Side-chain preferences of a minibinder against an NAD(P)H-binding protein

A proline, lodged in a short loop with a glycine near either side, marks the site addressed here on an NAD(P)H-binding protein from Prolixibacteraceae. The binder is a 64-residue miniprotein. No experimental measurements are involved, so every structure and every effect on binding is a computational prediction.

Target sequence: MIKGELTDINQIEKAMIGADVVISVLGPTGKTKGLNISTGIKNIISAMERNDVKRFIATATPSFKVPNDKFQFSFSLAIFMIKTLAKDAYCDIVATGEAVSNSQLDWTLVRIPMLSRKPGTGKLNIGYTGTDNVKVFSLSREDLADFLIKQINDKNYLKKAPVISN

Starting binder sequence: MIKEFSFLSEKEAEKLEKAILNKSNSEEIKEILKGVKKVVLIKPNGEIYIYDKKKGEWEKLEKD

This is the structural model for those sequences.
């Protein structure tokens, strides 16, 4: 096996047989490995295409900017620090977002900010920086999990990449 | 010290996985899952879980 578990093409193919939906929360755990997440995401996309699986719900971060984003100082500062001080991880997330958004899949790209340790509130701001009151540090794991599962049958964010936060 | 938004320690990644699996087993989400036969979940560490409608639960995909 090379490039981690998501480079096991046989396991990925086996998972795709008869699948209706793929949810990926693939991300760095521990040390950043450059573009390894984006490689795993590309393998998933290829396997989905080969097996005619269309619905893809994946995660990225605000480092992957989209045209609807407007200026918001908190995000601009955070992204600048990440781009400068964690460049490999920054580039990997941008490559991940590009791979998903350039695919022909029925994708939704959920851009997660810093996760909070606070319990879920059941309230989310959903959308784009500068316009939708999204926050850099305010997203609970419970509210993220809830949003991800609900995207299985939600068509509102098809081929869109909203940021979510509490 | 500065890390990408999506960085999770191993403990944090495990908590996120548990939150997703626990939420998917909730009564409010089970209606959503009735509409599908198979869902694939890729965890932060790249491990794969499968929801199969016939079983009604998530199971880890094991290597052969």
């Amino acid at each position: 096996m090379i490039k981690g578990e998501l480079t096991d093409i046989n396991q990925i193919e086996k998972a795709m047989i008869g699948a209706d939906v793929v949810i990926s929360v693939l991300g760095p755990t521990g040390k950043t490995k450059g573009l390894n997440i984006s490689t795993g995401i590309k393998n998933i996309i290829s396997a989905m295409e080969r097996n005619d699986v269309k619905r893809f719900i994946a995660t990225a971060t605000p480092s992957f900017k989209v045209p609807n984003d407007k200026f918001q100082f908190s995000f601009s500062l955070a992204i600048f620090m990440i781009k400068t001080l964690a460049k490999d991880a920054y580039c990997d997330i941008v490559a991940t977002g590009e791979a998903v958004s350039n695919s022909q899949l029925d994708w939704t790209l959920v851009r997660i900010p810093m996760l909070s340790r606070k319990p879920g509130t059941g309230k989310l701001n959903i959308g784009y920086t500068g316009t939708d009151n999204v926050k850099v540090f305010s997203l609970s794991r419970e509210d993220l999990a809830d949003f991800l599962i609900k995207q299985i049958n939600d068509k509102n964010y098809l081929k869109k990449a909203p940021v979510i936060s509490n | 010290m500065i890390k990408e938004f999506s960085f999770l320690s191993e403990k944090e990644a495990e908590k996120l996985e548990k939150a997703i699996l626990n939420k998917s087993n909730s009564e409010e989400i089970k209606e959503i899952l009735k509409g599908v036969k198979k869902v694939v979940l890729i965890k932060p560490n790249g491990e794969i879980y499968i929801y199969d409608k016939k079983k009604g639960e998530w199971e880890k995909l094991e290597k052969d």

In the starting model, the binder's N-terminal loop runs past that proline, target P28. Its two helices lie against target residues 141 to 153, and its first strand pairs with target V21 to V25. Each variant is built on the current lead, initially the starting design, and replaces it only if predicted to bind better. Mutations always refer to the binder.

After P44L and L61K, the binder is predicted to lose affinity relative to the current lead. Binder P44, just beyond the first strand, packs on target V25 and makes a backbone hydrogen bond with G27; leucine touches G27 and T29 but lacks that bond. In the C-terminal loop, lysine gives up the hold of L61 on target Q11, K14 and A15. Either loss could be responsible.

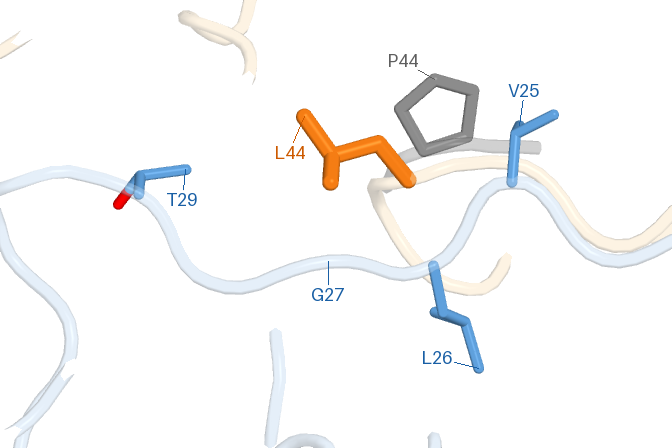
P44L near target V25, G27 and T29, with the old side chain gray, the new one orange and target residues blue. Here and below, any dashes link polar atoms that lie close in one sampled model; the text counts only contacts that most of the models share.

For the L33R and K63I variant, binding probably deteriorates. Arginine in the second helix rests on target I152, which leucine only grazes, but this places a charge against a hydrophobic side chain. Near the C-terminus, isoleucine trades a salt bridge with target D8 for contact with M1 and Q11. Both changes are plausible costs.

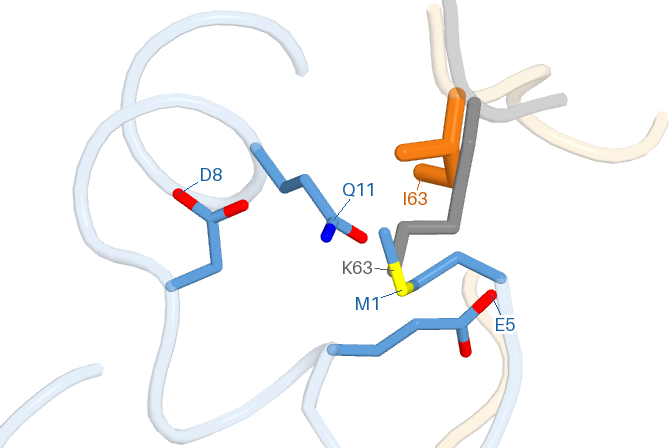
K63I among target M1, E5, D8 and Q11.

The E4G and V36A variant is set against the current lead, and its predicted binding is indistinguishable, so neither mutation is kept. Glycine removes the hydrogen bonds from binder E4 to target T61 and S63, along with packing on I82, A89 and I93. The backbone of binder F5 now bonds to T61 and S63, which may compensate. Alanine, in the loop before the first strand, still touches target D20.

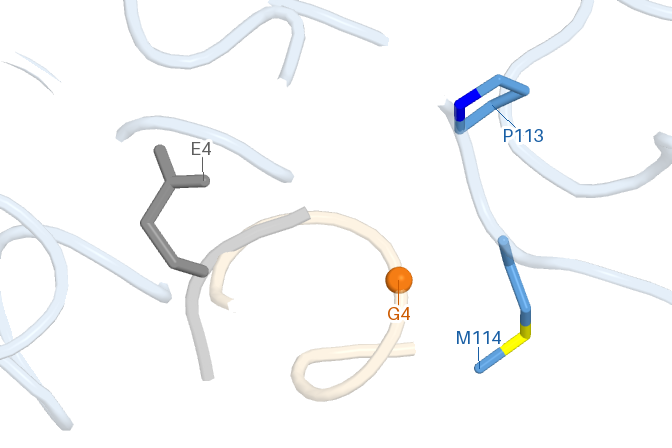
E4G near target P113 and M114, with the old binder laid onto the new pose.

With L8Y and K43I, predicted binding improves, and this variant becomes the current lead. Tyrosine in the N-terminal loop keeps the backbone hydrogen bond to target P28 and adds packing on G27, P28, T29 and L115. A broad ring is well suited to lying over a glycine and a proline. Strand position 43 only skims target V25 and L26 as either residue, so tyrosine is the likelier contributor, although it is not tested alone.

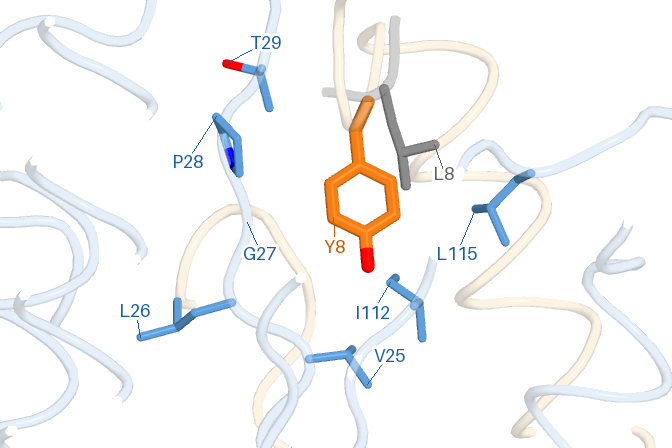
L8Y beside target G27, P28, T29 and L115.

After I2S and K37I, the binder is expected to show parity with the current lead, which stays in place. Position 2 has no lasting target contact in either model. Loop position 37 bonds to target D20 through its backbone, which isoleucine offers as readily as lysine.

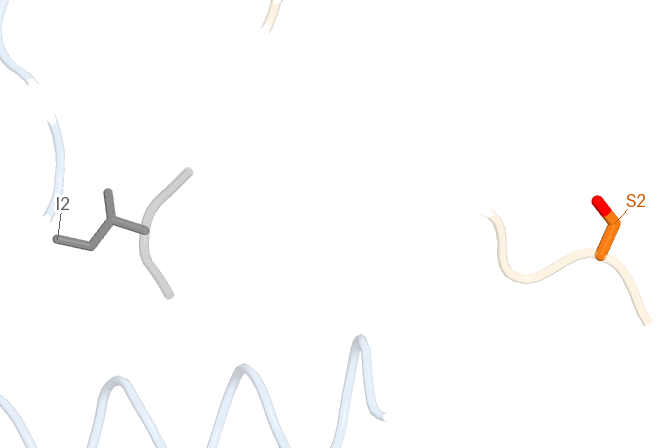
I2S, with the old binder laid onto the new pose and no target residue close enough to be drawn.

For the E12I and L16R variant, the models point to weaker binding. Both positions lie in the first helix, facing target R141. Isoleucine touches target L115 but forfeits the salt bridges of E12 with R117 and R141. Arginine at 16 keeps target L144 and gains L115 while losing V25 and R141. Removing an acid and adding a base probably suits this positively charged patch poorly.

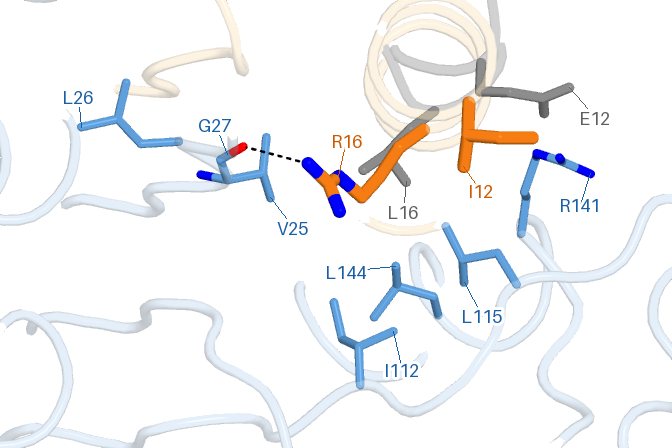
E12I and L16R near target V25, L115, R141 and L144.

Set against the current lead, the L16F and I43L variant is computed to bind about equally well and is not retained. Phenylalanine keeps the contacts with target V25, R141 and L144 and extends to A145 and L148, so there seems to be room for a ring but little reward. Position 43 remains marginal to the interface.

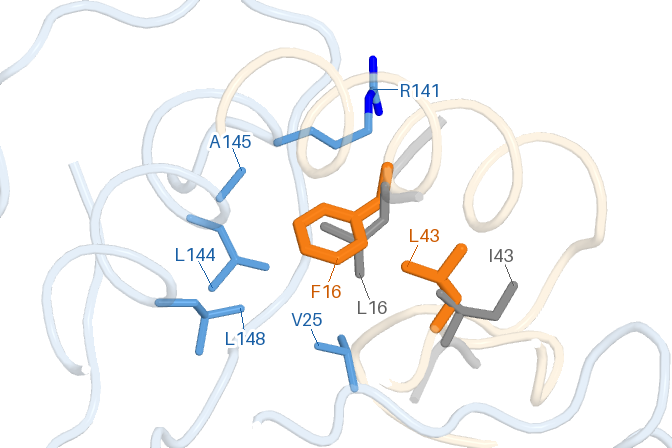
L16F and I43L, shown with target V25, R141, L144, A145 and L148.

The consequence of F5P and G35S is a predicted improvement in binding, and both join the current lead. Binder F5 packs on target I82 and M114, whereas proline settles against T61, I112, P113 and M114 and may also stiffen the N-terminal loop. At the end of the second helix, serine gives a hydrogen bond to target N153 where glycine has no steady partner. The credit cannot be divided between them.

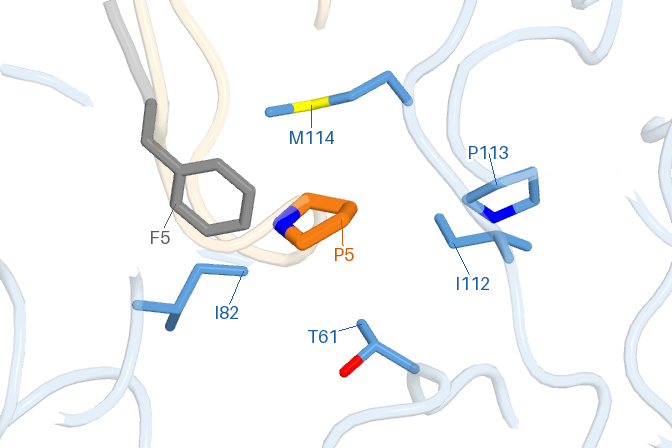
F5P among target T61, I82, I112, P113 and M114, with the old binder laid onto the new pose.

After S9A and K38E, the binder is modelled to lose affinity. Loop position 9 makes only glancing contact either way. Binder K38, in the first strand, donates hydrogen bonds to the backbone of target A15 and I17, where a helix ends. Glutamate preserves the strand pairing but cannot donate those bonds, and it brings an acid near target D20, which makes it the more likely cause.

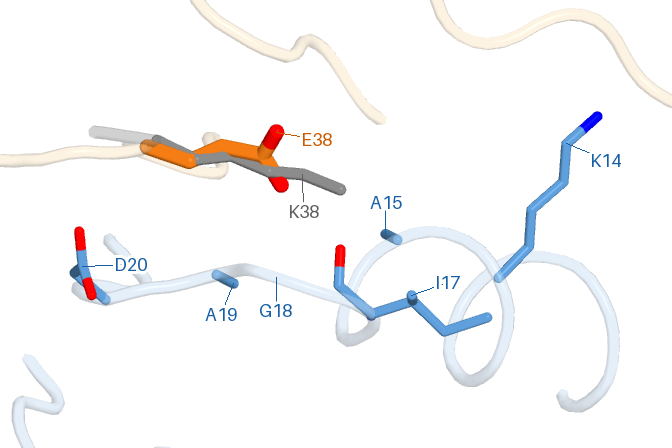
K38E beside target A15, I17, G18, A19 and D20.

For the F7V and V40F variant, binding probably worsens. Valine at loop position 7 still meets target P28, though with less surface to offer. Phenylalanine at strand position 40 retains the backbone pairing and the packing on target A15 and V22, and adds M16. Binder E4 and P5 lose some packing, but these contacts do not establish which mutation is costly.

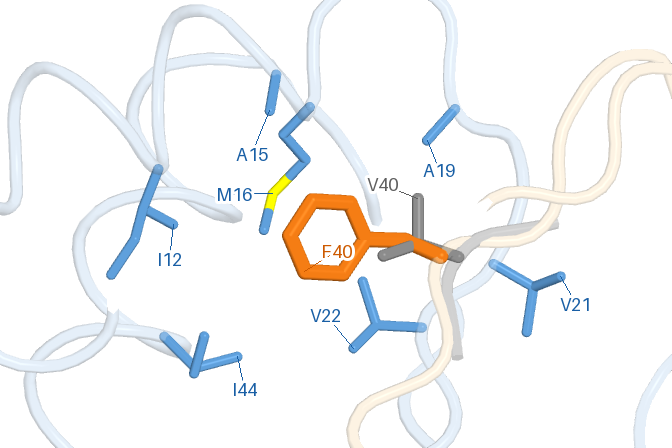
V40F among target A15, M16, V21 and V22.

The L16M and V40T variant proves indistinguishable from the current lead in predicted binding and is set aside. Methionine exchanges contact with target V25 for R141, L144 and A145. Threonine, branched and sized like valine, keeps the backbone bonds to target V21 and I23 and replaces nonpolar packing with a hydrogen bond to the backbone of A15.

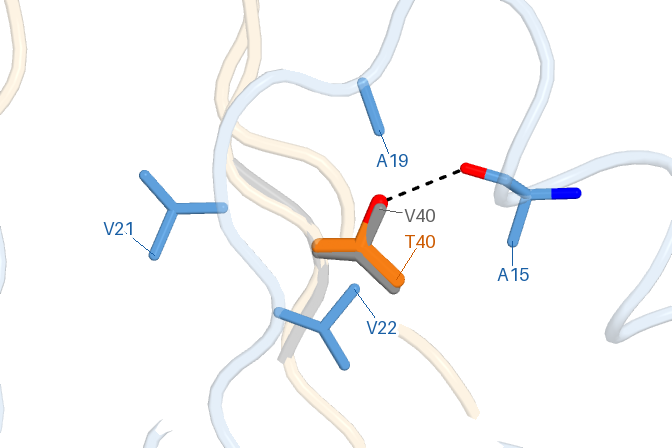
V40T beside target A15, A19, V21 and V22.

When E10Y and K38Y are introduced, predicted binding worsens. Binder E10, in the first helix, hydrogen bonds to target T29 and the backbone of K31, whereas tyrosine merely brushes K31. Tyrosine at 38 loses the same bonds to target A15 and I17 as glutamate does. Since a neutral replacement also accompanies a decline, those bonds may matter beyond any charge repulsion.

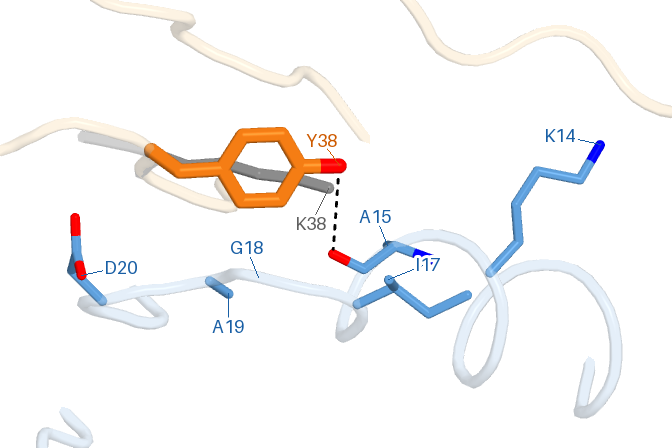
K38Y beside target A15, I17, G18, A19 and D20.

After A13L and P44V, the binder is expected to show a loss in affinity. Leucine in the first helix adds bulk but only slight contact with target G27 and T29. Valine at 44 makes a backbone bond with target V25 in place of the one with G27, and no longer packs on V25. Farther away, binder E4 loses its bonds to target T61 and S63.

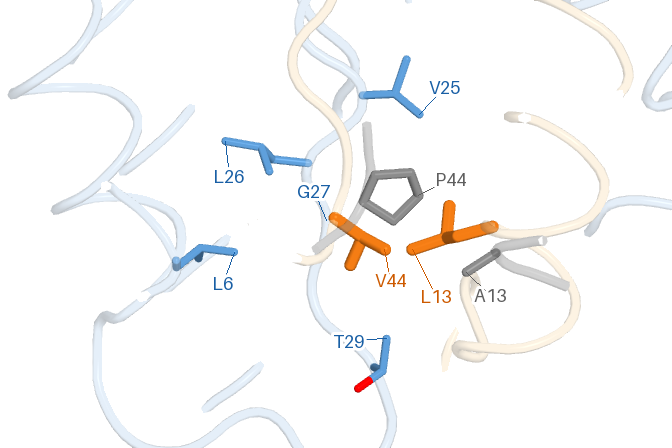
A13L and P44V near target V25, L26, G27 and T29.

For the K3V and P44E variant, modelled binding deteriorates. Valine in the N-terminal loop has only fleeting contact with target M114, on which the longer lysine rests. Glutamate at 44 still packs on target V25 but, like leucine and valine there, lacks the bond to G27. This suggests that proline holds the backbone in the shape that bond requires.

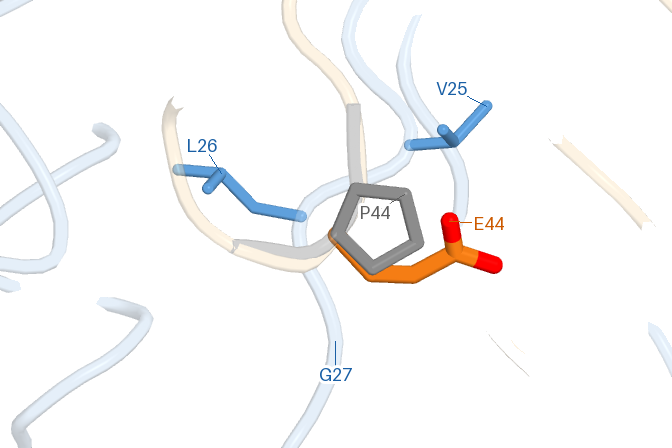
P44E beside target V25, L26 and G27.

Compared with the current lead, the F7I and A13E variant is predicted to be the inferior binder. Isoleucine leaves target P28 for T61 and I112, and the backbone bond from binder Y8 to P28 disappears. Glutamate at 13, like alanine, hardly reaches target T29. Together with the valine result, this hints that the ring at 7 helps seat the loop.

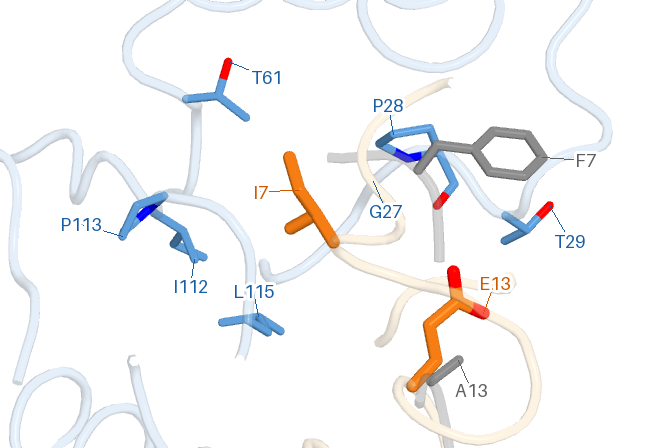
F7I and A13E near target P28, T29, T61 and I112, with the old binder laid onto the new pose.

With I20G and K63R, predicted binding worsens greatly. Binder I20, in the first helix, packs on target V25 and A145, and glycine has no stable contact at all. Arginine at 63 only loosens a peripheral contact with target Q11. The glycine is the likelier cause, since it both empties a hydrophobic site and tends to destabilize a helix.

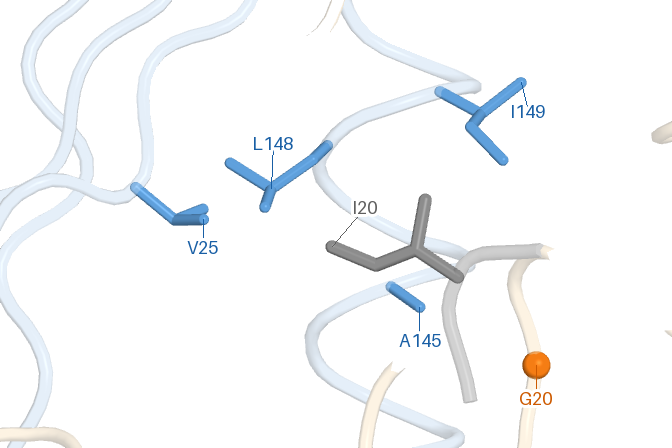
I20G facing target V25, A145, L148 and I149.

After I20F and E62K, the binder is computed to match the current lead in affinity, and the lead is unchanged. Phenylalanine keeps target V25 and A145 and reaches I23, L148 and I149. The site apparently needs filling, but extra bulk brings no evident gain. In the C-terminal loop, position 62 keeps its backbone bond to target Q11 despite the charge reversal.

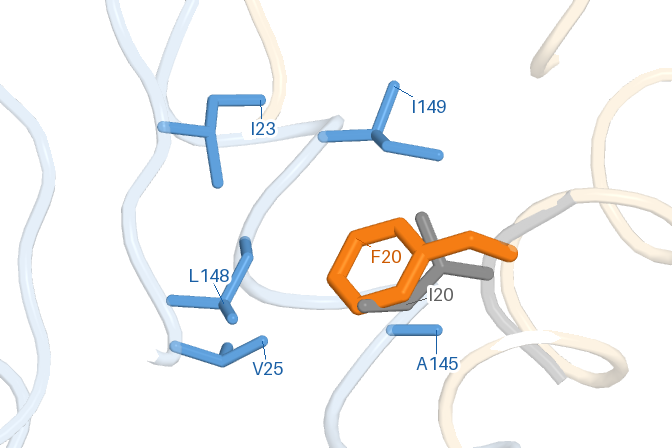
I20F among target I23, V25, A145, L148 and I149.

For the K3F and V36D variant, binding probably weakens. Phenylalanine at 3 moves from target M114 to M81, and binder E4 loses its bond to S63 and its packing on I82 and A89. Aspartate at 36 nearly loses touch with target D20, as might be expected of two acids, whereas valine and alanine both maintain that contact.

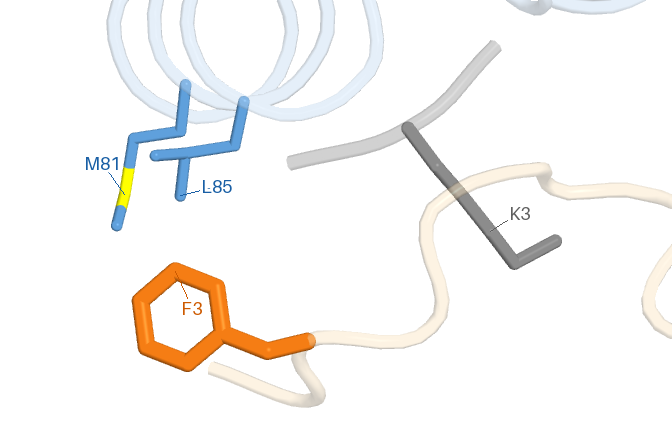
K3F near target M81 and L85, with the old binder laid onto the new pose.

The best design overall carries F5P, L8Y, G35S and K43I. It is predicted to bind far better than the starting design, with a confidently modelled interface.

Final binder sequence: MIKEPSFYSEKEAEKLEKAILNKSNSEEIKEILKSVKKVVLIIPNGEIYIYDKKKGEWEKLEKD

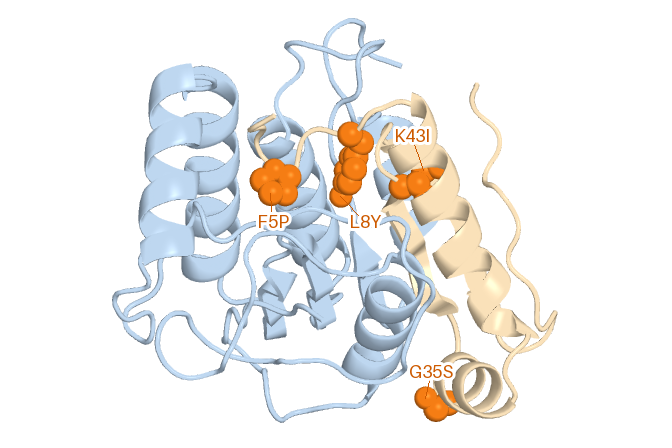
The final complex, with the target pale blue, the binder pale orange and side chains that differ from the start as orange spheres.

The predictions favor a binder that pairs its strand, residues 38 to 42, with target D20 to V25. They favor lysine at 38 to bond with the backbone of target A15 and I17, a compact branched residue at 40, and proline at 44 to maintain the bond with G27. In the N-terminal loop, the preferred combination is lysine at 3 and proline at 5 against target M114, with aromatic rings at 7 and 8 by target G27 and P28. The helices do best with hydrophobic side chains at 16 and 20 toward target V25 and A145, acids at 10 and 12, a small residue at 13, and serine at 35 to reach target N153. Binder L61 and K63 appear worth keeping near target Q11, while positions 2, 37 and 62 seem permissive.

The models argue most strongly against emptying position 20, and also against an acid beside target D20, added positive charge near target R141, and replacing K38 or P44. Because every mutation is tested with a partner, these preferences are inferences, best supported where several substitutions at one position agree.